Substitutions in a nanobody against a glycine N-acyltransferase-like protein

The target was a glycine N-acyltransferase-like protein from Siluroidei.

Target sequence: MKALSKHELKKVLEVLRHYFPKSQEKPDFYRDVIIFTKDESCLRNILTRTDVLDWKQFISLSIDLQHEEMLNAVALNNGVPMNKICTSHVMSLEDPSNLPADKLSIQVSSVKESHVALINSAWKFGKGEFTEPMVRNMILNYPSCCLLDSEGQLVSWILSYASCAMGMLYTMPEHRQKGYAKALVTTMAKKLHSEGYPVYCLVEEENQLSYSLLKSLGFTMDPSYRTAWIKFN

Starting nanobody, numbered sequentially along the chain: EVQLVESGGGLVQPGRSLTLSCAASGFTSNTFTQGWYRQAPGKQRELVAAIMGRRTEYADSVKGRFTISRDNAKNSIYLQMNSLRPEDTALYYCARLVLGTSGPLELYWGQGTQVTVSS

Modelled complex:
């Protein structure tokens, strides 16, 4: 028999800990974790420990798709059904320094806490007061960019998840097709890079529009590498 | 080729301070986290401090005594270790977690620098 070494266990735990914000008052809403590892045995042993995950609570995981069957088996052994939400590719940009500067006449700003309700309501996976703490945490603790109209109203935005992935790119319907998404991704990529964050996002397999936009900006992916977003409870 | 090179270790008395440095070179992939790990004789490697963007994290045993920092211009991270104790004696490794070319995260290590705290 071999248990994983404590080094291997700590490696996976440190990845998990970096995706959980520590300063949150409602930790159940902030258990959205991304795990990028090929070591399935190590991951299985970590996930079976009671001091890592509480299977009685809400759990949200993004993992390498190859681990889906193992994760389902672990969850069933804990009496919890698995709910797969979507499959995504990882798209990243190693050096955004050559991207052209933002050419928009509208000034780029950071998202503020007053925007939480609007952004949460526009989010595809938003669930009212259930998800507002997650959106608030993203706005308060991670980089963001937005565009405001002349009256100061939110027109378009992009956030960072706790995993540092860019996401929640959205443009109000009446402001679409003005190059805002491209300008925001460009600005955010440069901002993330300059602040020491990774420049990447998870793109749902079916989202050809986001794929095409990111590819045009020089983002790349390994098409054989896929992730699954999985929810429990 | 990618390299992480630690420096600044040594023998010090309890209560004194040391600053560790880690210089990185050759990395072209996105960096998620940089950090310091340590391994005492006969024990497993454990996280000491980590930095990602503007966020930092510390092991409970060093919180308040150790500070991690980053200098992007020098592609370096540092560990300021104050109020050193005998239990801080270990080989200290610099580590960098990056997004690999195939998408998975890859963890790179330096060779380590020895810190010995004894009277």
């Amino acid at each position: 028999m071999k248990a994983l070494s404590k080094h291997e266990l700590k490696k996976v735990l440190e990845v998990l800990r970096h995706y959980f914000p520590k300063s949150q008052e409602k930790p159940d809403f902030y258990r959205d974790v991304i795990i990028f590892t090929k070591d399935e045995s190590c991951l299985r042993n970590i996930l079976t420990r009671t001091d890592v995950l509480d299977w009685k609570q809400f759990i949200s995981l993004s993992i390498d798709l190859q681990h889906e069957e193992m994760l389902n088996a672990v969850a069933l052994n804990n009496g919890v059904p698995m709910n797969k939400i979507c499959t995504s590719h990882v798209m990243s940009l190693e050096d955004p320094s050559n991207l052209p500067a933002d050419k928009l006449s509208i000034q780029v700003s950071s998202v503020k806490e007053s925007h939480v309700a609007l952004i949460n309501s526009a989010w595809k996976f938003g669930k009212g007061e259930f998800t507002e703490p997650m959106v608030r945490n993203m706005i308060l603790n991670y980089p963001s960019c937005c565009l405001l109209d002349s009256e100061g109203q939110l027109v378009s935005w992009i956030l960072s998840y706790a995993s540092c992935a860019m996401g929640m790119l959205y443009t109000m319907p009446e402001h679409r097709q003005k190059g805002y998404a491209k300008a925001l991704v460009t600005t955010m990529a440069k901002k993330l890079h300059s602040e020491g964050y990774p420049v990447y996002c998870l793109v749902e397999e079916e989202n050809q529009l986001s794929y095409s936009l990111l590819k045009s900006l020089g983002f790349t992916m390994d098409p054989s590498y896929r992730t699954a977003w999985i929810k429990f409870n | 080729e990618v390299q992480l090179v630690e420096s600044g270790g040594g023998l010090v008395q309890p209560g004194r301070s040391l600053t560790l440095s880690c210089a990185a070179s050759g990395f072209t992939s996105n960096t998620f986290t940089q950090g310091w790990y340590r391994q005492a004789p006969g024990k497993q490697r454990e996280l000491v401090a980590a930095i990602m963007g503007r966020r930092t994290e510390y092991a409970d045993s060093v919180k308040g005594r150790f500070t991690i920092s980053r200098d992007n211009a020098k592609n370096s991270i540092y560990l300021q270790m104050n109020s050193l104790r005998p239990e801080d004696t270990a080989l200290y490794y610099c580590a960098r977690l990056v997004l690999g070319t195939s998408g998975p995260l890859e963890l790179y290590w330096g060779q380590g620098t020895q810190v010995t705290v004894s009277s």

All structures, and all gains or losses in binding, were computed rather than measured.

Step 1 applied N30G+R55S+L105I to the starting nanobody, and the variant was predicted to bind far worse. Originally, N30 in CDR1 hydrogen-bonded to the backbone of target L93 and V199 and lay against P198 and V199. R55 in CDR2 leaned on target Y142 and hydrogen-bonded to it, while L105 in CDR3 rested on target F36. Glycine removed a side chain, serine shortened one, and isoleucine moved a branch closer to the backbone. The variant could not be placed reliably on the target, and no single substitution could be blamed. The starting sequence remained the working design.

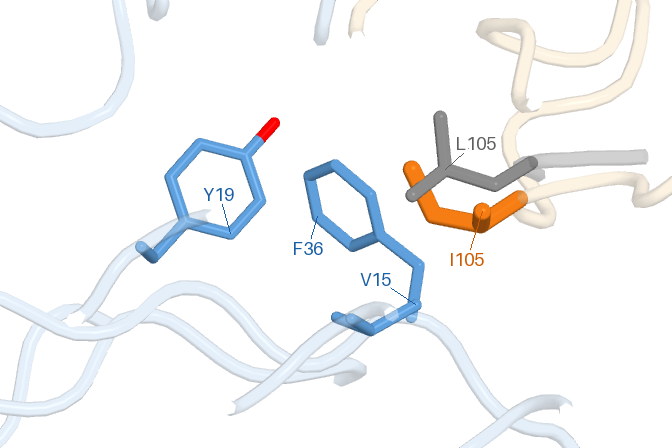
Binder L105I with target V15, Y19 and F36, showing the old side chain in gray, the new one in orange and target residues in blue. In every panel, a dashed line is a polar contact in that particular model; the text counts only contacts that most of the models share.

Step 2, N30K+M52W+G53L, gave a large predicted loss and was dropped. Lysine replaced the short amide that had bonded to the target backbone. In CDR2, M52 had rested on target C164, and G53 had only grazed target E195, G196 and Y197. All three replacements were bulkier, so crowding was a plausible cause, though there was no dependable model of the complex to check it against.

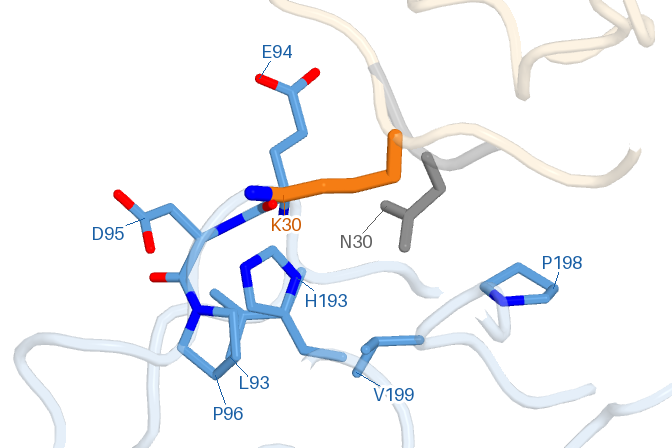
Binder N30K overlaid on the earlier pose, with target residues including L93, E94, P198 and V199.

In step 3, S29D alone sent computed binding sharply down. S29 of CDR1 had made only glancing contact with target E94, and the variant had no trustworthy pose. Aspartate would have put a negative charge beside that glutamate, which suggested repulsion. Serine stayed.

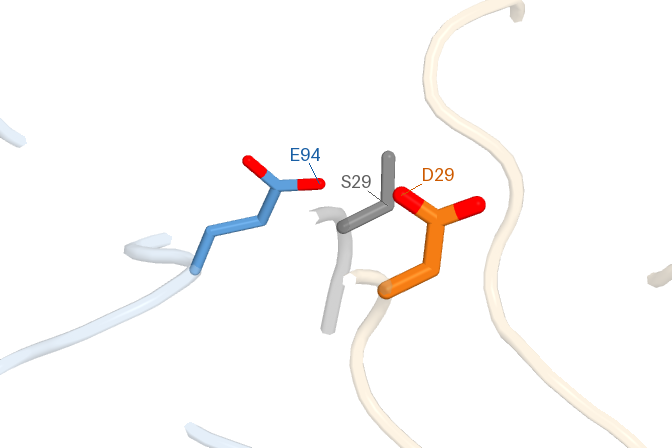
Binder S29D beside target E94.

Step 4 tested G103E, which was computed to be unfavorable. This CDR3 glycine had just brushed target F36 and Y225. With glutamate there, the nanobody's position became uncertain. The loop may have needed glycine's flexibility, or a charged side chain may have fitted poorly near the aromatic rings. The substitution was not kept.

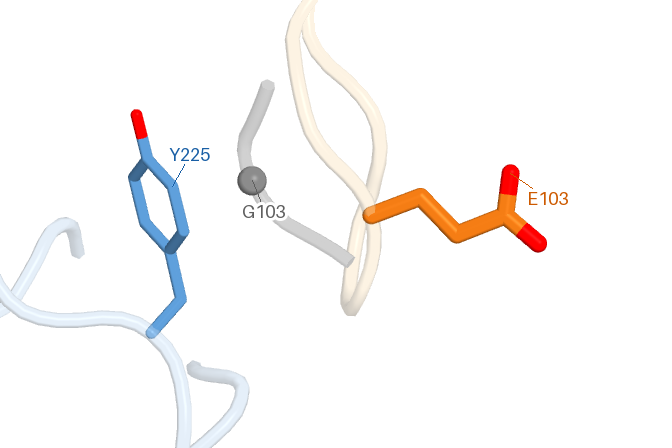
Binder G103E overlaid on the earlier pose, with target Y225.

Step 5 combined S29R+L99D+P104L, and the result was predicted to bind much worse. In CDR3, L99 had sat against target V90 and Y200, and P104 against target K38 and Y225. No reliable pose emerged for the variant. Putting aspartate's charge into a largely nonpolar contact was a likely cost, and losing proline could have reshaped the loop. Arginine at 29 might in principle have suited target E94, but its effect could not be separated from the others. All three were discarded.

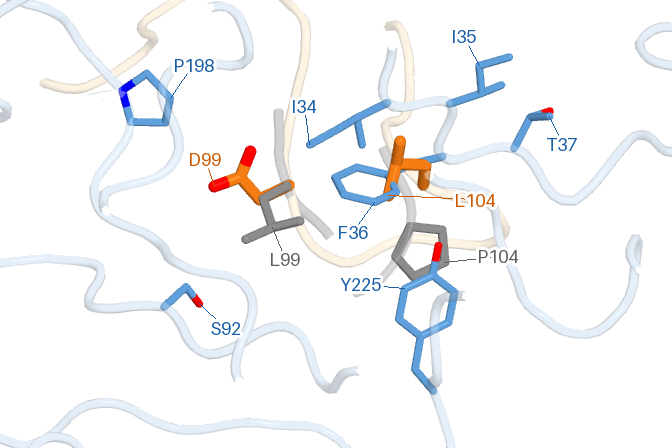
Binder P104L and L99D overlaid on the earlier pose, with target residues including F36, S92, P198 and Y225.

Step 6 introduced N30V+T33L into CDR1, for a predicted gain. Position 30 gave up its hydrogen bonds to the backbone of target L93 and V199, and the valine instead fitted against target S92, E94 and P198. T33 had touched target H18, whereas L33 lay on target V15, a nonpolar helix residue well matched to leucine. Elsewhere, binder E106 picked up a contact with target M1. Better nonpolar packing seemed to outweigh the lost hydrogen bonds, although neither substitution was tested alone. The pair entered the working design.

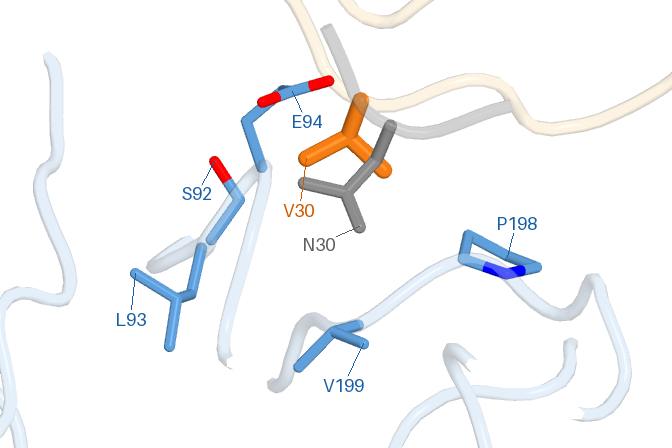
Binder N30V with target S92, L93, E94, P198 and V199.

With L33D+R54N in step 7, computed binding fell steeply. D33 formed a salt bridge with target K11 in place of leucine's contact with target V15. In CDR2, R54 had lain against target E195 and formed a salt bridge with it, while N54 retained only the backbone hydrogen bond to target Y197. Binder M52, E57 and E106 also lost their respective contacts with target Y19, H18 and M1. The new charge pair apparently could not make up for the old one and the lost packing, and the working design stayed as it was.

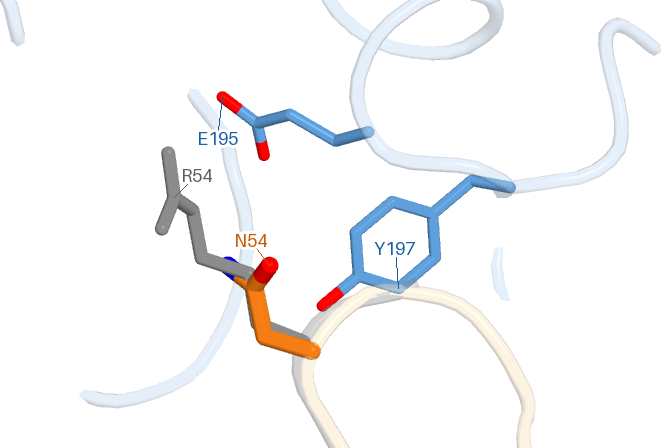
Binder R54N with target E195 and Y197.

Step 8, V30G+E57Y, was computed to be strongly unfavorable and was set aside. V30 had been seated against target S92, E94 and P198, and E57 of CDR2 against target H18. The variant could not be positioned with confidence. Glycine would have emptied the space that valine filled, and it had also featured in the loss at step 1, but the bulky tyrosine at 57 could have contributed too.

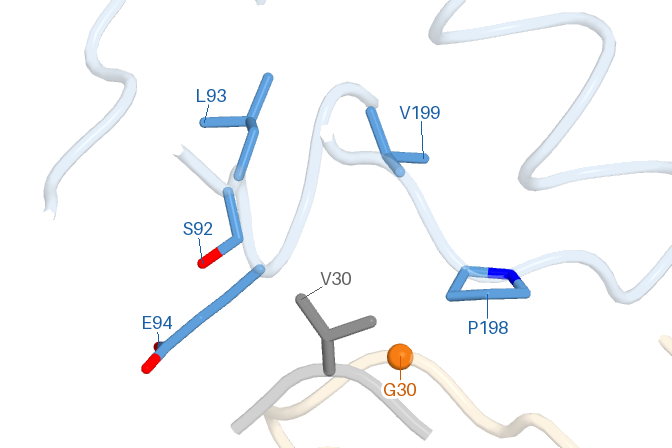
Binder V30G with target S92, L93, E94, P198 and V199.

Step 9 made the single substitution M52L, and the nanobody was predicted to bind better. Methionine had contacted target Y19 and C164; leucine kept both and reached target P198 as well. Around it, binder L33 and A50 settled against target Y19, and A50 added a backbone hydrogen bond to that tyrosine, while binder E106 parted from target M1. The branched, less flexible leucine probably fitted this hydrophobic patch more snugly and let its neighbors close in. L52 was carried forward.

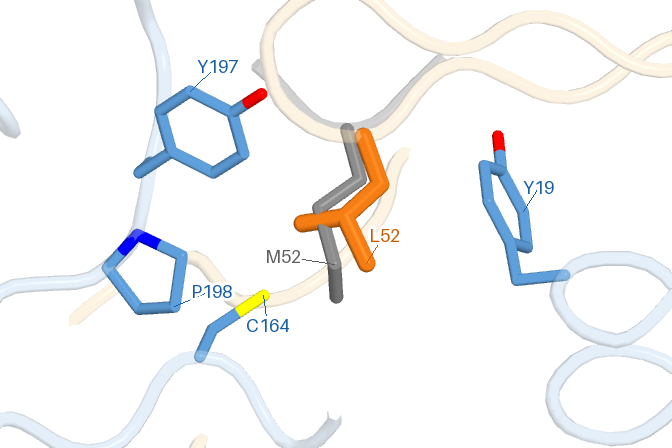
Binder M52L with target Y19, C164, Y197 and P198.

Step 10 changed CDR3 with S102R+P104S+E106Q, and computed binding went up. S102 had only skimmed target D222 and Y225, whereas R102 made backbone hydrogen bonds to target K38 and D222. S104 stayed against target K38, as proline had. E106 had lacked a steady partner, and Q106 came lightly into contact with target K2, A3 and L4. Meanwhile, binder V30 lost touch with target E94, and binder A50 and I51 lost backbone hydrogen bonds to target Y19. Because the new bonds involved backbone, a better loop shape was a reasonable explanation, but the credit belonged to the group. All three joined the working design.

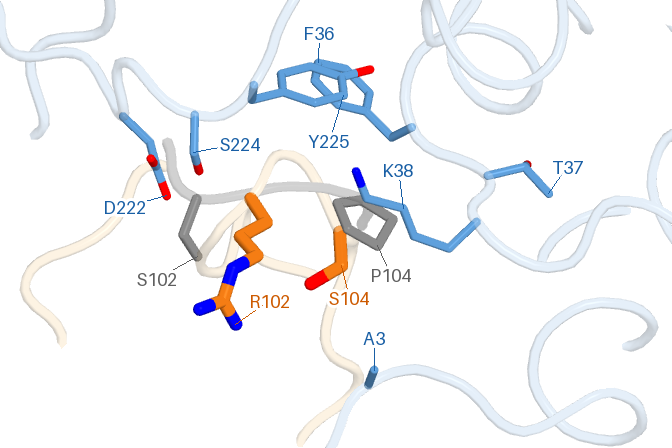
Binder S102R and P104S with target residues including F36, K38, D222 and Y225.

A large predicted loss followed F32Y+G53R+G103F in step 11. F32 of CDR1 had nestled among target F36, P198 and Y200. G53 had shared a backbone-to-backbone hydrogen bond with target G196, and G103 had lightly touched target F36, K38 and Y225. The variant gave no credible pose. Large side chains in place of the glycines may have prevented a close approach, and tyrosine's hydroxyl may have been hard to accommodate in a nonpolar site. None was retained.

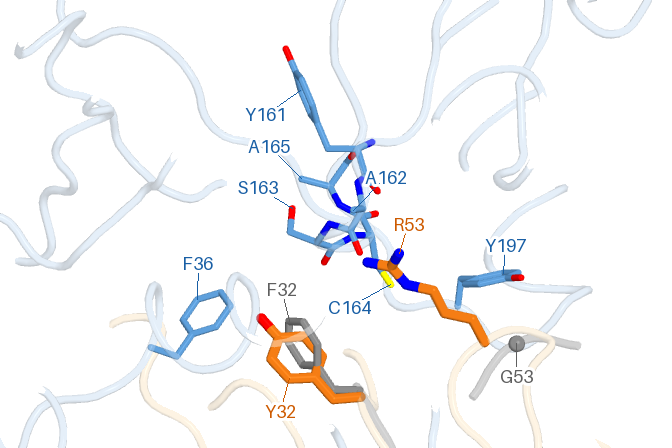
Binder F32Y and G53R overlaid on the earlier pose, with target residues including F36, Y161, C164 and Y197.

Step 12, E57A, left computed binding essentially unchanged. Glutamate had lain against target H18 and Y19, and alanine reached only Y19. Neither the negative charge nor the histidine contact appeared to matter much. The working design kept E57.

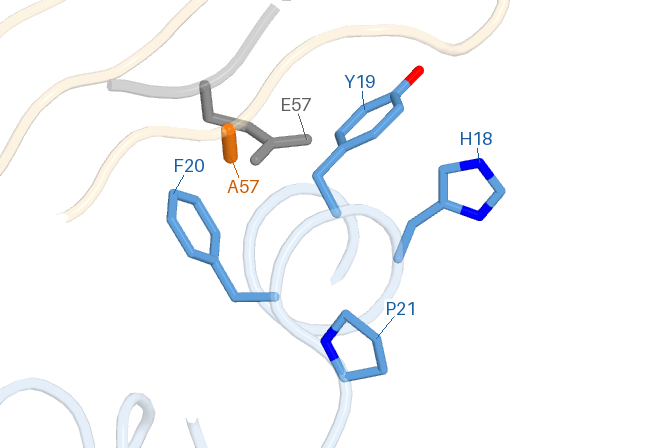
Binder E57A with target H18, Y19, F20 and P21.

Step 13 tried V30Y+L33I+R55M, a combination predicted to bind far worse. In the working design, V30 fitted against target S92, L93 and P198, and L33 against target V15 and Y19. R55 now lay along target Y19 and F20, with a backbone hydrogen bond to Y19. The variant's placement was too uncertain to show new contacts. Tyrosine may have been too large for the valine site, though the altered branching at 33 or the loss of arginine could also have been responsible. The set was dropped.

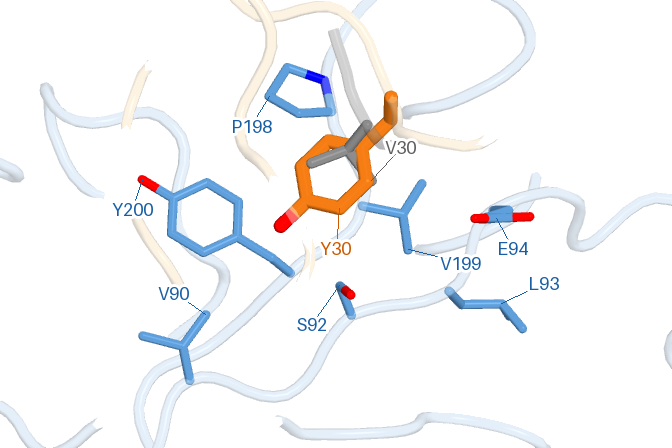
Binder V30Y with target residues including S92, L93, P198 and Y200.

In step 14, L52F+Q106I was computed to be unfavorable. L52, which by then sat against target F20, gave way to a phenylalanine touching target Y19, C164 and Y197. I106 rested on target M1, replacing glutamine's faint contacts with target K2, A3 and L4, and binder S104 came away from target K38. Both new side chains found partners, so the contacts did not readily explain the loss; the larger ring may have shifted the overall fit. L52 and Q106 stayed.

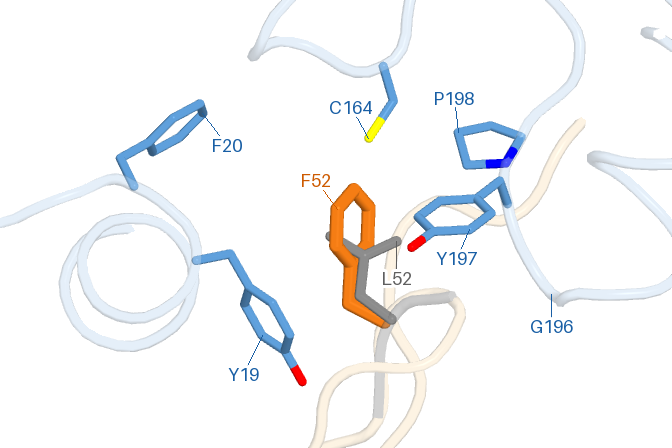
Binder L52F with target residues including Y19, F20, C164 and Y197.

Step 15, S29N, was predicted to be neutral and was not adopted. Like serine, asparagine hardly touched target E94. Binder A50 and I51 regained their backbone hydrogen bonds to target Y19, with no evident benefit. Asparagine is close to aspartate in size but uncharged, so the result supported charge repulsion as the cause of the loss at step 3, although the surrounding design had changed since then.

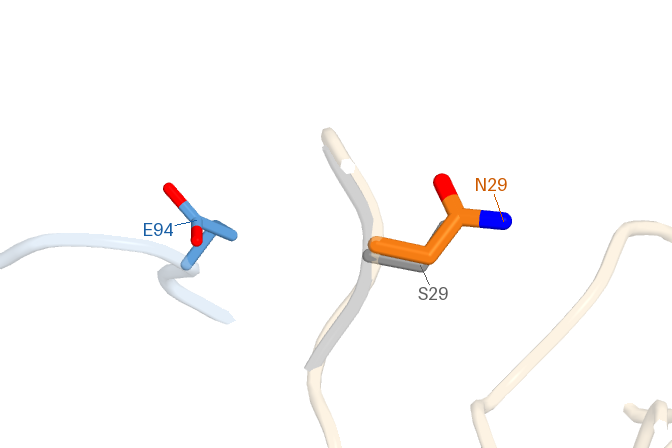
Binder S29N beside target E94.

Computed binding held steady with E57M in step 16. Methionine lay against target H18 and Y19 just as glutamate had, and binder R54 gained a backbone hydrogen bond to target Y197. Together with E57A, this suggested that the position tolerated small, long or acidic side chains about equally. E57 again remained.

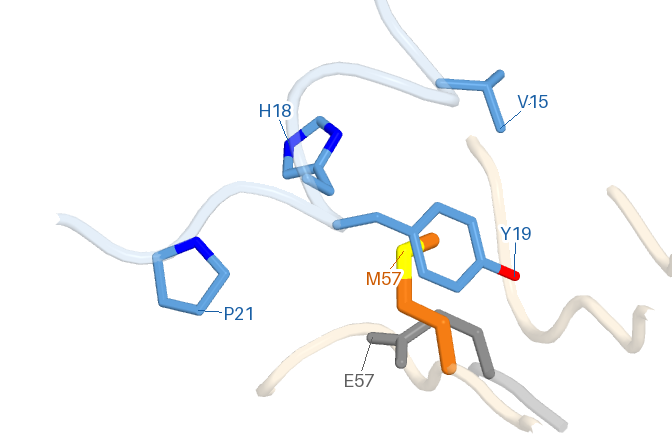
Binder E57M with target V15, H18, Y19 and P21.

Step 17 tested R102G, and the variant was predicted to bind about as well as the working design. Glycine preserved the backbone hydrogen bonds to target K38 and D222. Binder S104 lost its contact with target K38, while binder A50 and I51 recovered backbone hydrogen bonds to target Y19. The arginine side chain therefore seemed dispensable, and its charge was an unlikely source of the gain at step 10. R102 was left in place.

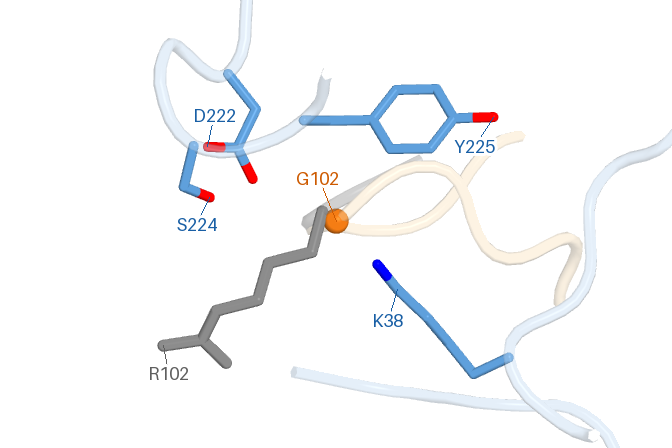
Binder R102G with target K38, D222, S224 and Y225.

The best design overall was the one reached at step 10, carrying N30V+T33L+M52L+S102R+P104S+E106Q. It was predicted to bind far better than the starting nanobody, and its interface was modelled with confidence.

Final sequence: EVQLVESGGGLVQPGRSLTLSCAASGFTSVTFLQGWYRQAPGKQRELVAAILGRRTEYADSVKGRFTISRDNAKNSIYLQMNSLRPEDTALYYCARLVLGTRGSLQLYWGQGTQVTVSS

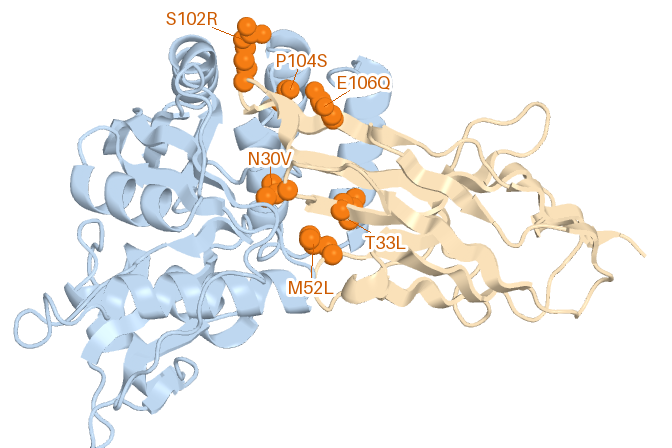
The final complex, with the target in pale blue, the binder in pale orange and side chains that differ from the start as orange spheres.

Taken together, the predictions favored a binder with moderately sized nonpolar side chains at the center of the interface. In CDR1, that meant valine at 30 against target S92, L93 and P198, phenylalanine at 32 among target F36, P198 and Y200, and leucine at 33 on target V15 and Y19. In CDR2, leucine at 52, near target Y19 and F20, was the only substitution to give a predicted gain by itself. Binder Y37, L47, L97, L99, L105, L107 and Y108 extended the nonpolar surface over target M1, L4, V12, V15 and F36, though most were never varied.

The favored polar contacts ran largely through backbone: binder G53 to target G196, binder R55 to target Y19, framework R70 and N72 to the target's H193 to E195 stretch, and binder position 102 to target K38 and D222. The bonds from 102 appeared alongside serine at 104 and glutamine at 106, and formed with either arginine or glycine. Position 57 accepted glutamate, alanine or methionine, and position 29 accepted serine or asparagine. The predictions argued most directly against aspartate at binder position 29 and glutamate at 103. On the weaker evidence of combined substitutions, they also disfavored aspartate at the nonpolar positions 33 and 99, glycine or a large residue at 30, aromatic rings at 52, bulky replacements for G53, and the removal of R54 or R55.